# Reading a minibinder's interface with a LysR family protein

The starting design, a 76-residue minibinder, lays one strand alongside a strand of its target and rests a helix and nearby loops against the surrounding surface. The target is a LysR family transcriptional regulator substrate-binding protein from Bacillales, possibly a single domain of it. All structures and binding outcomes here are predictions, with no affinity measurements behind them.

Target sequence: MYASIPLYREEYVLVVSEKHELATEDSISVNQLQSLPMIMYPKQFLGRRLLDAHSQQHGIHLNTVVETTTGPSLFRFVKANIGATLQPLPLSRSLDEPDLRIIPINDYPPTREIGIVYRADKYLSYAVQRFIETMVEKLKL

Starting binder: MSRRRLDGADVEIDDDGNVRAAVPSFAPDELAALERRLREALKDFDVEVDALPDEGVVLIRASDGVAAVIARTPPD

The two are predicted to dock like this:
């Protein structure tokens, strides 16, 4: 038997080159993603599946022009202004790149939930229970 | 063995604590950062924290249990 506990949620943001036409925007609406050239992870990645489903839900089409499997490669294409990407805000901030701009989505940002999955037997492990409580406290939603 | 699938990630943990994830939750750079944060948060616990690059998740092992840190689509 499995159990799942949510820890926190992260919003996705648009990441573009400083030279991109949207680079000076304080924020954008989800509809501005329509047909925008995009650099994305392939479809086996959760982030890609989430973004495709979100786009379908809001009736927009993301124009994926490059697929790549690594972060360094992905952001190299973005810095070269080949396209934009959608990534979680904490990841985007950690890049600390002067050539990139982070643009929030002000209406319906895609989101992901970070959580814990474990085997919950008839007698839940005391050790597991204790560290889960600490993670919830320290990683707060 | 009976298993329950989670929204956005198919994660399985067997009786020996081995983990399979059909959909990687985290990219490699994210795994390293998450592993470090979890080790700091859990430094007072007798646990092992291991990023699993092939599975795209971070595993936490205690003496009598194991947990995986994953990402998923919010259930709303």
């Amino acid at each position: 038997m499995y159990a799942s506990i949510p820890l926190y949620r992260e919003e996705y943001v648009l990441v573009v080159s400083e030279k991109h036409e949207l680079a000076t925007e304080d924020s954008i609406s989800v509809n501005q993603l329509q047909s925008l050239p995009m650099i994305m992870y392939p479809k086996q990645f959760l982030g890609r599946r989430l973004l495709d489903a979100h786009s379908q839900q809001h009736g927009i089409h993301l124009n994926t022009v490059v697929e790549t499997t690594t972060g360094p490669s992905l952001f190299r294409f973005v810095k070269a202004n080949i396209g934009a990407t959608l990534q979680p805000l904490p990841l985007s901030r950690s890049l600390d790149e002067p050539d990139l701009r982070i643009i929030p989505i002000n209406d319906y940002p895609p989101t992901r939930e970070i959580g814990i999955v474990y085997r919950a037997d008839k007698y839940l492990s005391y050790a597991v229970q204790r560290f889960i409580e600490t993670m919830v406290e320290k990683l707060k939603l | 063995m009976s298993r329950r699938r989670l929204d956005g990630a198919d994660v399985e943990i067997d009786d020996d604590g081995n983990v399979r994830a059909a959909v990687p939750s985290f990219a490699p750079d994210e795994l390293a950062a998450l592993e470090r944060r979890l080790r700091e948060a859990l430094k007072d616990f007798d646990v092992e924290v291991d990023a699993l690059p092939d599975e795209g998740v971070v595993l936490i092992r205690a003496s009598d249990g194991v947990a995986a840190v994953i990402a998923r689509t919010p259930p709303d």

Binder residues A68, I70 and R72 pair through backbone hydrogen bonds with target V117, G115 and E113. The binder's L38, L42, F45 and I60 cover a hydrophobic patch around target F131 and M135, while its F26 lies against target R112 and I114. Mutations always refer to the binder, and each variant is compared with the parent sequence, the best design up to that point.

## The loops and the first strand

What happens with V11->Y, P24->W and F45->S together? V11 grazes target Y2, P24 shares a backbone hydrogen bond with target L46, and binder F45 rests on target R130, F131 and T134. This variant is a far poorer predicted binder. It cannot be placed reliably on the target, so no contacts reveal which mutation is responsible.

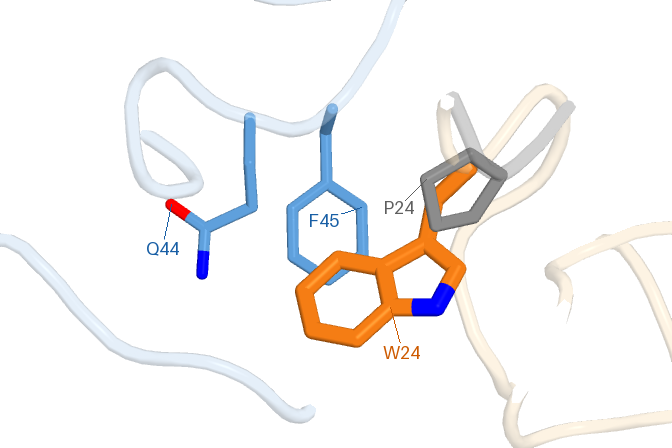
P24->W near target Q44 and F45, with the old side chain gray, the new one orange and target residues blue. The close-ups each come from a single predicted structure, whose polar contacts are dashed; a bond that most other predictions lack is treated as absent in the text.

How does the design respond to F26->D alone, which replaces the ring lying on target R112 and I114 with an acid? The predicted effect is strongly negative, again with no dependable pose. Aspartate could in principle pair with arginine, but this site probably needs a broad nonpolar surface.

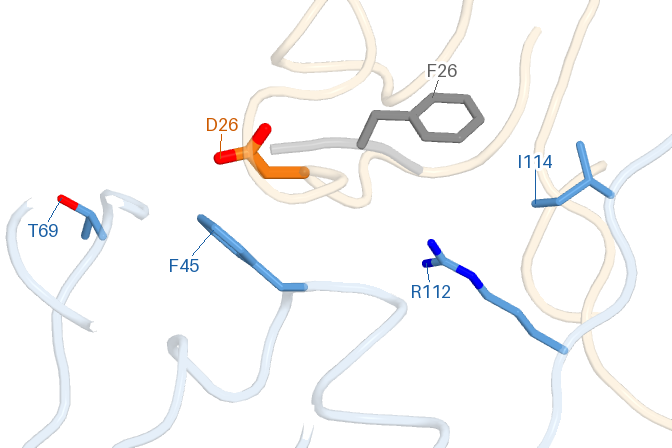
F26->D with target F45, T69, R112 and I114.

What does P74->A do, given that the proline sits against target R9, T111 and R112? The modelled interface deteriorates. Alanine only brushes target E113, the binder shifts, and its V69 replaces A68 as the backbone partner of target V117. Proline may help hold the neighbouring strand in register.

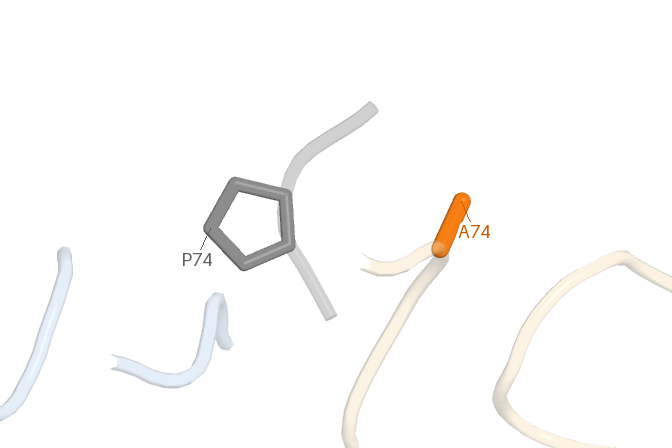
P74->A, with the old binder overlaid on the new pose.

And L6->D, which puts a charge where leucine lightly meets target S4? The variant is a better predicted binder and becomes the parent sequence. Aspartate makes no lasting target contact, but binder E12 gains contact with target Y2, binder I13 reaches target V117, and binder D29 hydrogen-bonds to target S73. The benefit appears indirect, and comes despite a lost salt bridge between binder R72 and target E113.

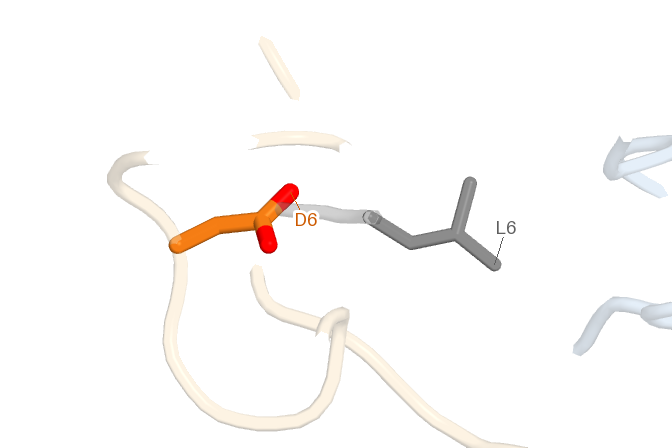
L6->D, with the old binder superimposed on the new pose.

## The paired strand and its hydrophobic flanks

What follows from P24->G, I60->Y and I70->N? P24 meets target F45 and L46, I60 touches target F131 and M135, and I70 lies over target G115 and V117. By the model, this variant is much less likely to bind. Glycine loses proline's backbone bond, tyrosine moves onto target A127, V128 and F131, and asparagine keeps the strand pairing. A looser loop or polar groups in nonpolar surroundings could each contribute.

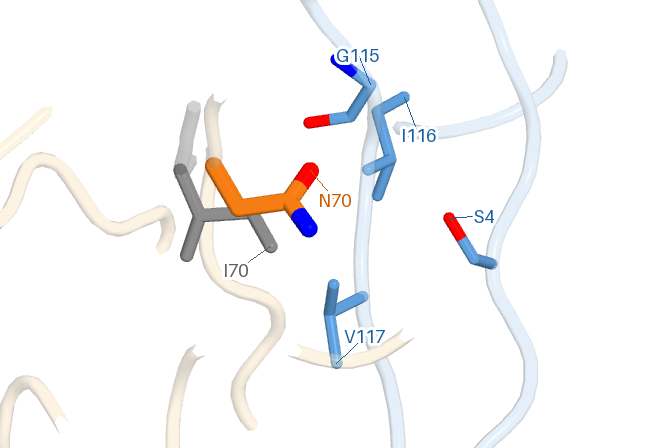
I70->N beside target S4, G115, I116 and V117.

How do the acidic replacements D7->E, L42->D and P74->E fare? D7 skims target L46, L42 covers target F131, T134 and M135, and P74 leans on target R9, T111 and R112. The modelled interface deteriorates sharply. Neither glutamate holds a target contact, and D42 scarcely reaches target F131. Charge at a hydrophobic patch is a plausible cost, though its share cannot be separated from the others.

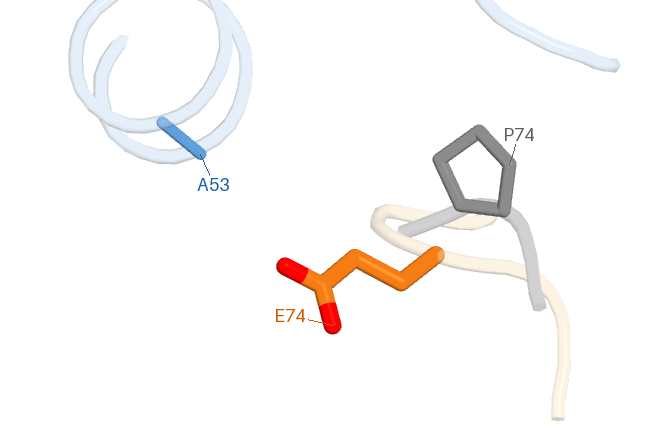
P74->E near target A53, with the old binder overlaid on the new pose.

What difference does a hydroxyl make, when F26->Y alters the ring against target R112 and I114? The result is a far poorer predicted binder. Tyrosine keeps both neighbours, although binder I13 and D29 lose their respective contacts with target V117 and S73. The local contacts do not explain the drop; perhaps the hydroxyl lacks room or a bonding partner.

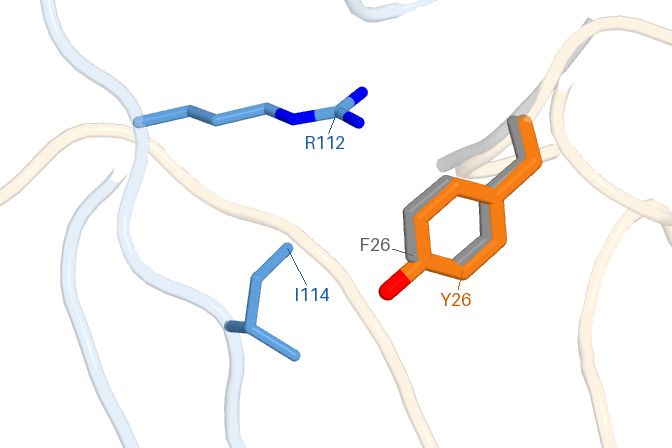
F26->Y against target R112 and I114.

Where do L34->N, L42->H and I60->L lead? L34 just reaches target L139, while L42 and I60 share the patch at target F131 and M135. The predicted effect is negative. Asparagine has no stable partner, histidine retains target F131 and T134, and leucine contacts target V128, F131 and I132. Both H42 and L60 let go of target M135, so reduced hydrophobic cover may be the cause.

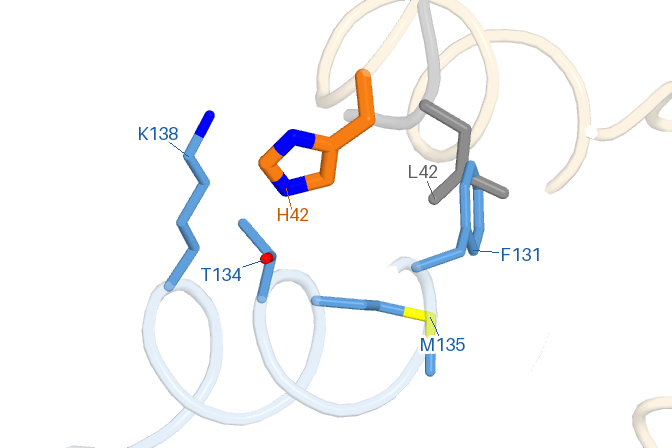
L42->H among target F131, T134, M135 and K138.

What if A67->L enlarges an alanine that only loosely meets target I116, V117, Y118 and F131? Binding becomes much less likely, by the model. Leucine settles on target V128 and F131, while binder I13 and D29 part from target V117 and S73. The added bulk may disturb how the rest of the binder sits.

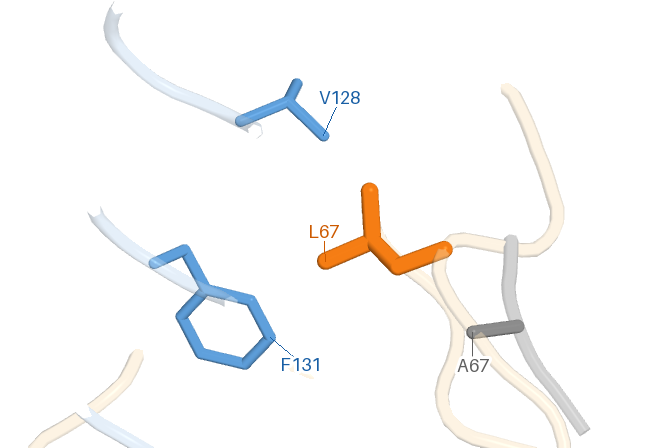
A67->L with target V128 and F131, the old binder overlaid on the new pose.

How about R3->I, R37->F and A68->S? R3 has no regular target partner, R37 touches target L139 and hydrogen-bonds to its backbone, and A68 pairs with target V117. Together they have a strongly negative predicted effect. I3 stays unengaged and serine preserves the pairing, while phenylalanine touches target L139 without the hydrogen bond. That loss may matter, but these mutations are not tested separately.

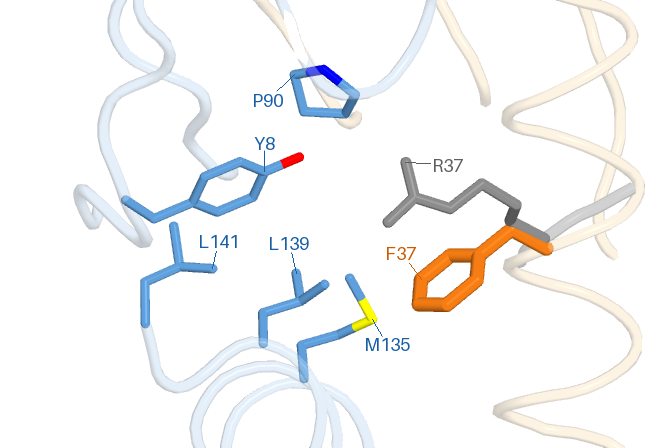
R37->F with target Y8, P90, M135, L139 and L141.

## The amino terminus and the surfaces around the sheet

What happens when A67->L comes with S2->E and E12->Q? S2 has no persistent target contact, E12 rests on target Y2, and A67 sits lightly among target I116, V117, Y118 and F131. The modelled interface improves, and all three mutations enter the parent sequence. Leucine now meets target I116, F131 and I132, glutamine keeps target Y2, and E2 brushes target S4, I5 and P6. Binder M1 gains target I5 and I132, and binder R3 hydrogen-bonds to target Y118. Since leucine alone is harmful, its companions apparently change how it is accommodated.

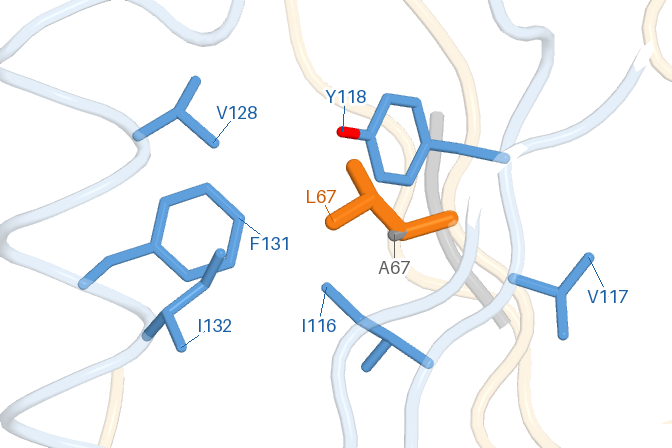
A67->L among target I116, V117, Y118, V128, F131 and I132.

From there, what do E2->Q, Q12->L and F26->V bring? E2 skims target S4, I5 and P6, Q12 touches target Y2, and F26 covers target R112 and I114. This is a much poorer predicted binder. Q2 holds no contact, leucine stays on target Y2, and valine leaves the ring's partners, merely grazing target F45 and L46. The earlier single mutations at position 26 make the missing ring the leading suspect.

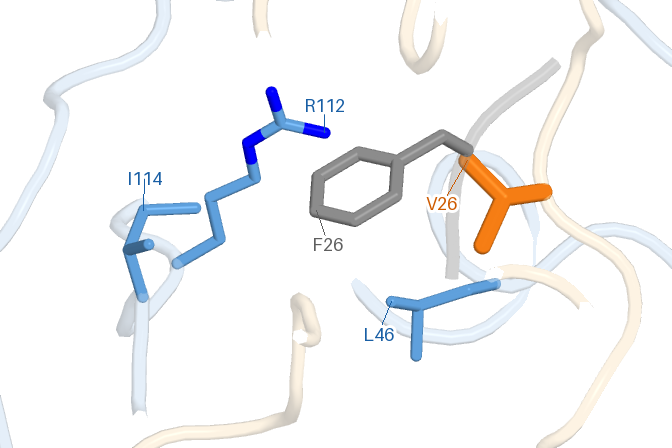
F26->V with target L46, R112 and I114.

What comes of M1->L, I13->V and T73->I? Binder M1 lies on target I5, I132 and E133, I13 engages target Y2, Y118 and R119, and T73 hardly reaches target L46 and L50. The predicted effect is positive, and this variant becomes the parent sequence. L1 keeps target I5 and I132, V13 meets target V117 and Y118, and I73 rests against target L50. Binder D15 also moves its salt bridge from target R119 to K122. Better nonpolar matching is a reasonable explanation, with no single mutation earning the credit.

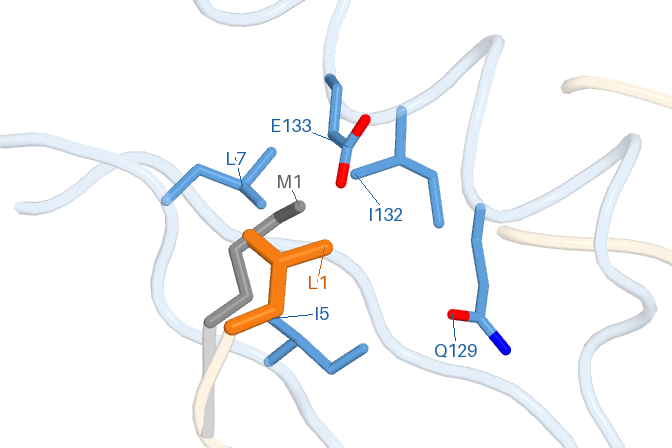
M1->L near target I5, L7, Q129, I132 and E133.

## The helix and the loop leading into it

What does A33->L do at a helix position in faint contact with target L91? Predicted binding is about the same, and the parent sequence stays. Leucine reaches target L91 and S94, but binder L34 leaves target L139 and binder R72 loses its hydrogen bond to target S4. Gains and losses may cancel.

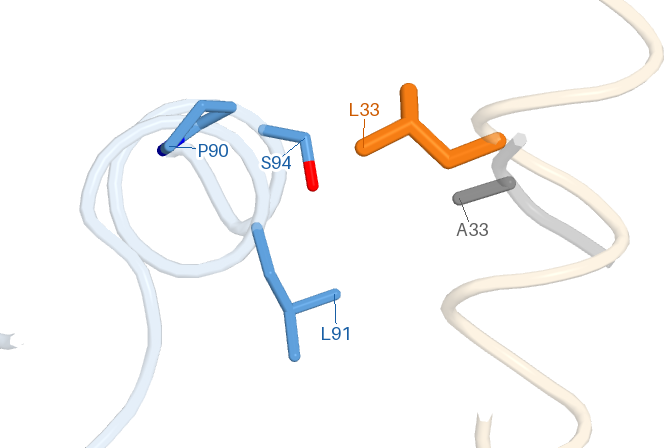
A33->L beside target P90, L91 and S94.

How does the binder take R5->N, P24->W and P28->F? R5 touches target M1, P24 meets target F45 and L46, and P28 lies against target F45 and T69. By the model, it is far less likely to bind. No trustworthy pose emerges, so it is only a guess that exchanging compact, rigid prolines for large aromatics disrupts the approach to the helix.

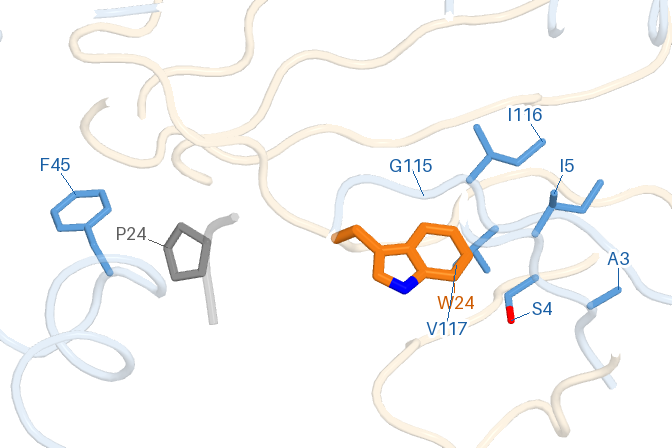
P24->W, with the variant overlaid on the earlier pose, near target A3, S4, I5, F45, G115, I116 and V117.

What about P24->K, A27->T and A41->V? P24 bonds to the backbone of target L46, A27 contacts target Y41 and F45, and A41 touches target K138. The predicted effect is roughly neutral, and the mutations are not carried forward. Lysine makes backbone bonds with target Q44 and L46, threonine keeps alanine's partners, and valine adds target T134. Proline therefore seems dispensable at position 24 in this setting, where the backbone bond survives.

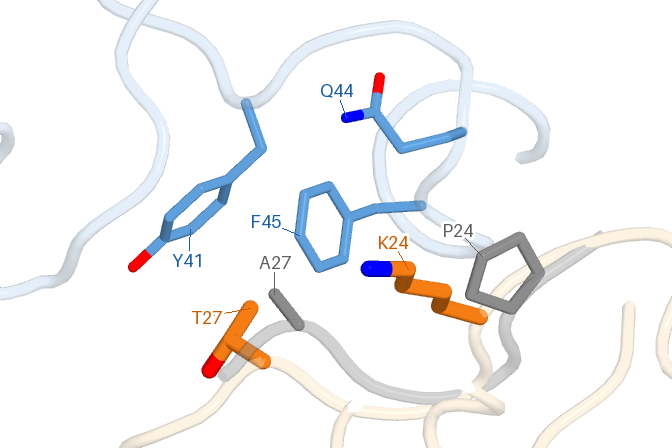
P24->K and A27->T with target Y41, Q44 and F45.

## Side chains on the binder's sheet

What happens when I70->Y puts an aromatic ring where isoleucine lies over target G115 and V117? The modelled interface deteriorates greatly. Tyrosine keeps the backbone bond and adds target S4 and I116, but binder V13 loses target Y118 and binder R72 no longer bonds to target S4. The ring may displace its neighbours, so touching more residues need not mean fitting better.

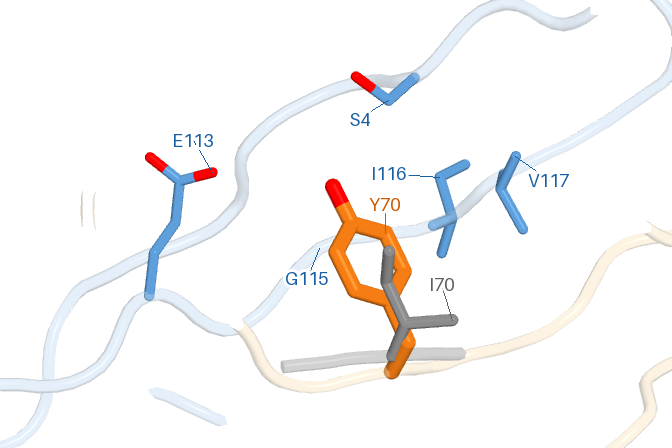
I70->Y with target S4, E113, G115, I116 and V117.

And A62->S, at an alanine just within reach of target V128 and F131? The variant is a far poorer predicted binder. Serine holds no target contact, and binder D6 loses the side-chain hydrogen bond and packing it has by now acquired around target Y2, A3 and S4. A hydroxyl may be unwelcome beside the hydrophobic patch, though the local contacts hardly explain so large an effect.

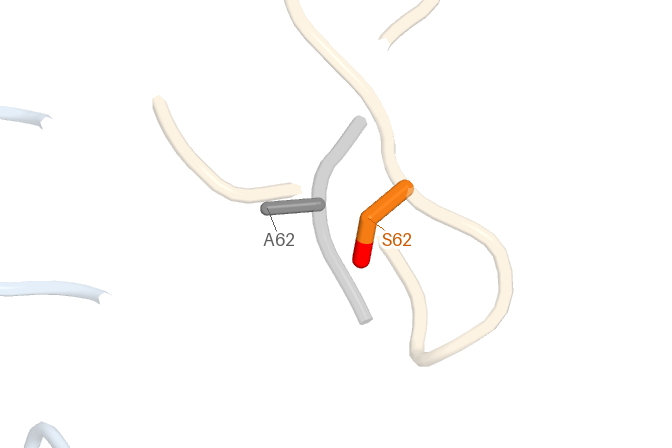
A62->S, with the old binder superimposed on the new pose.

## The whole interface

The best design carries M1->L, S2->E, L6->D, E12->Q, I13->V, A67->L and T73->I. It is a far better predicted binder than the start, and its interface is modelled with confidence.

Final binder: LERRRDDGADVQVDDDGNVRAAVPSFAPDELAALERRLREALKDFDVEVDALPDEGVVLIRASDGVLAVIARIPPD

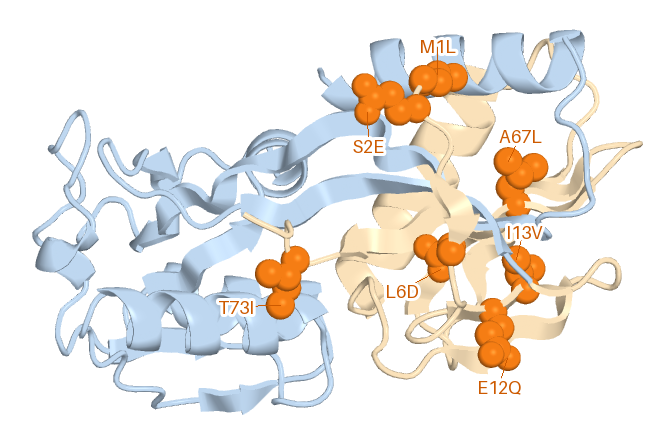
The final complex, with the target pale blue, the binder pale orange and side chains that differ from the start as orange spheres.

What, then, does this target want? The predictions favor backbone pairing along two stretches: binder A68, I70 and R72 with target V117, G115 and E113, and binder R4 and D6 with target S4 and Y2. They favor phenylalanine at binder position 26, isoleucine at 70, proline at 74 and alanine at 62, along with a loop that keeps position 24 bonded to target L46.

Around these, the preferred cover is nonpolar: binder L38, L42, F45 and I60 over the patch at target F131 and M135, binder L1 on target I5 and I132, and binder I73 on target L50. Leucine at binder position 67 is favored only with accompanying changes. Acidic binder residues D15, E30 and D76 complete the modelled interface with salt bridges to target K122, R112 and R9.

The predictions argue against even a conservative replacement of binder F26, a bulky ring at position 70, or a hydroxyl at 62. Tryptophan at binder position 24 and polar residues at 42 or 45 also look best avoided, though that evidence comes only from combined mutations.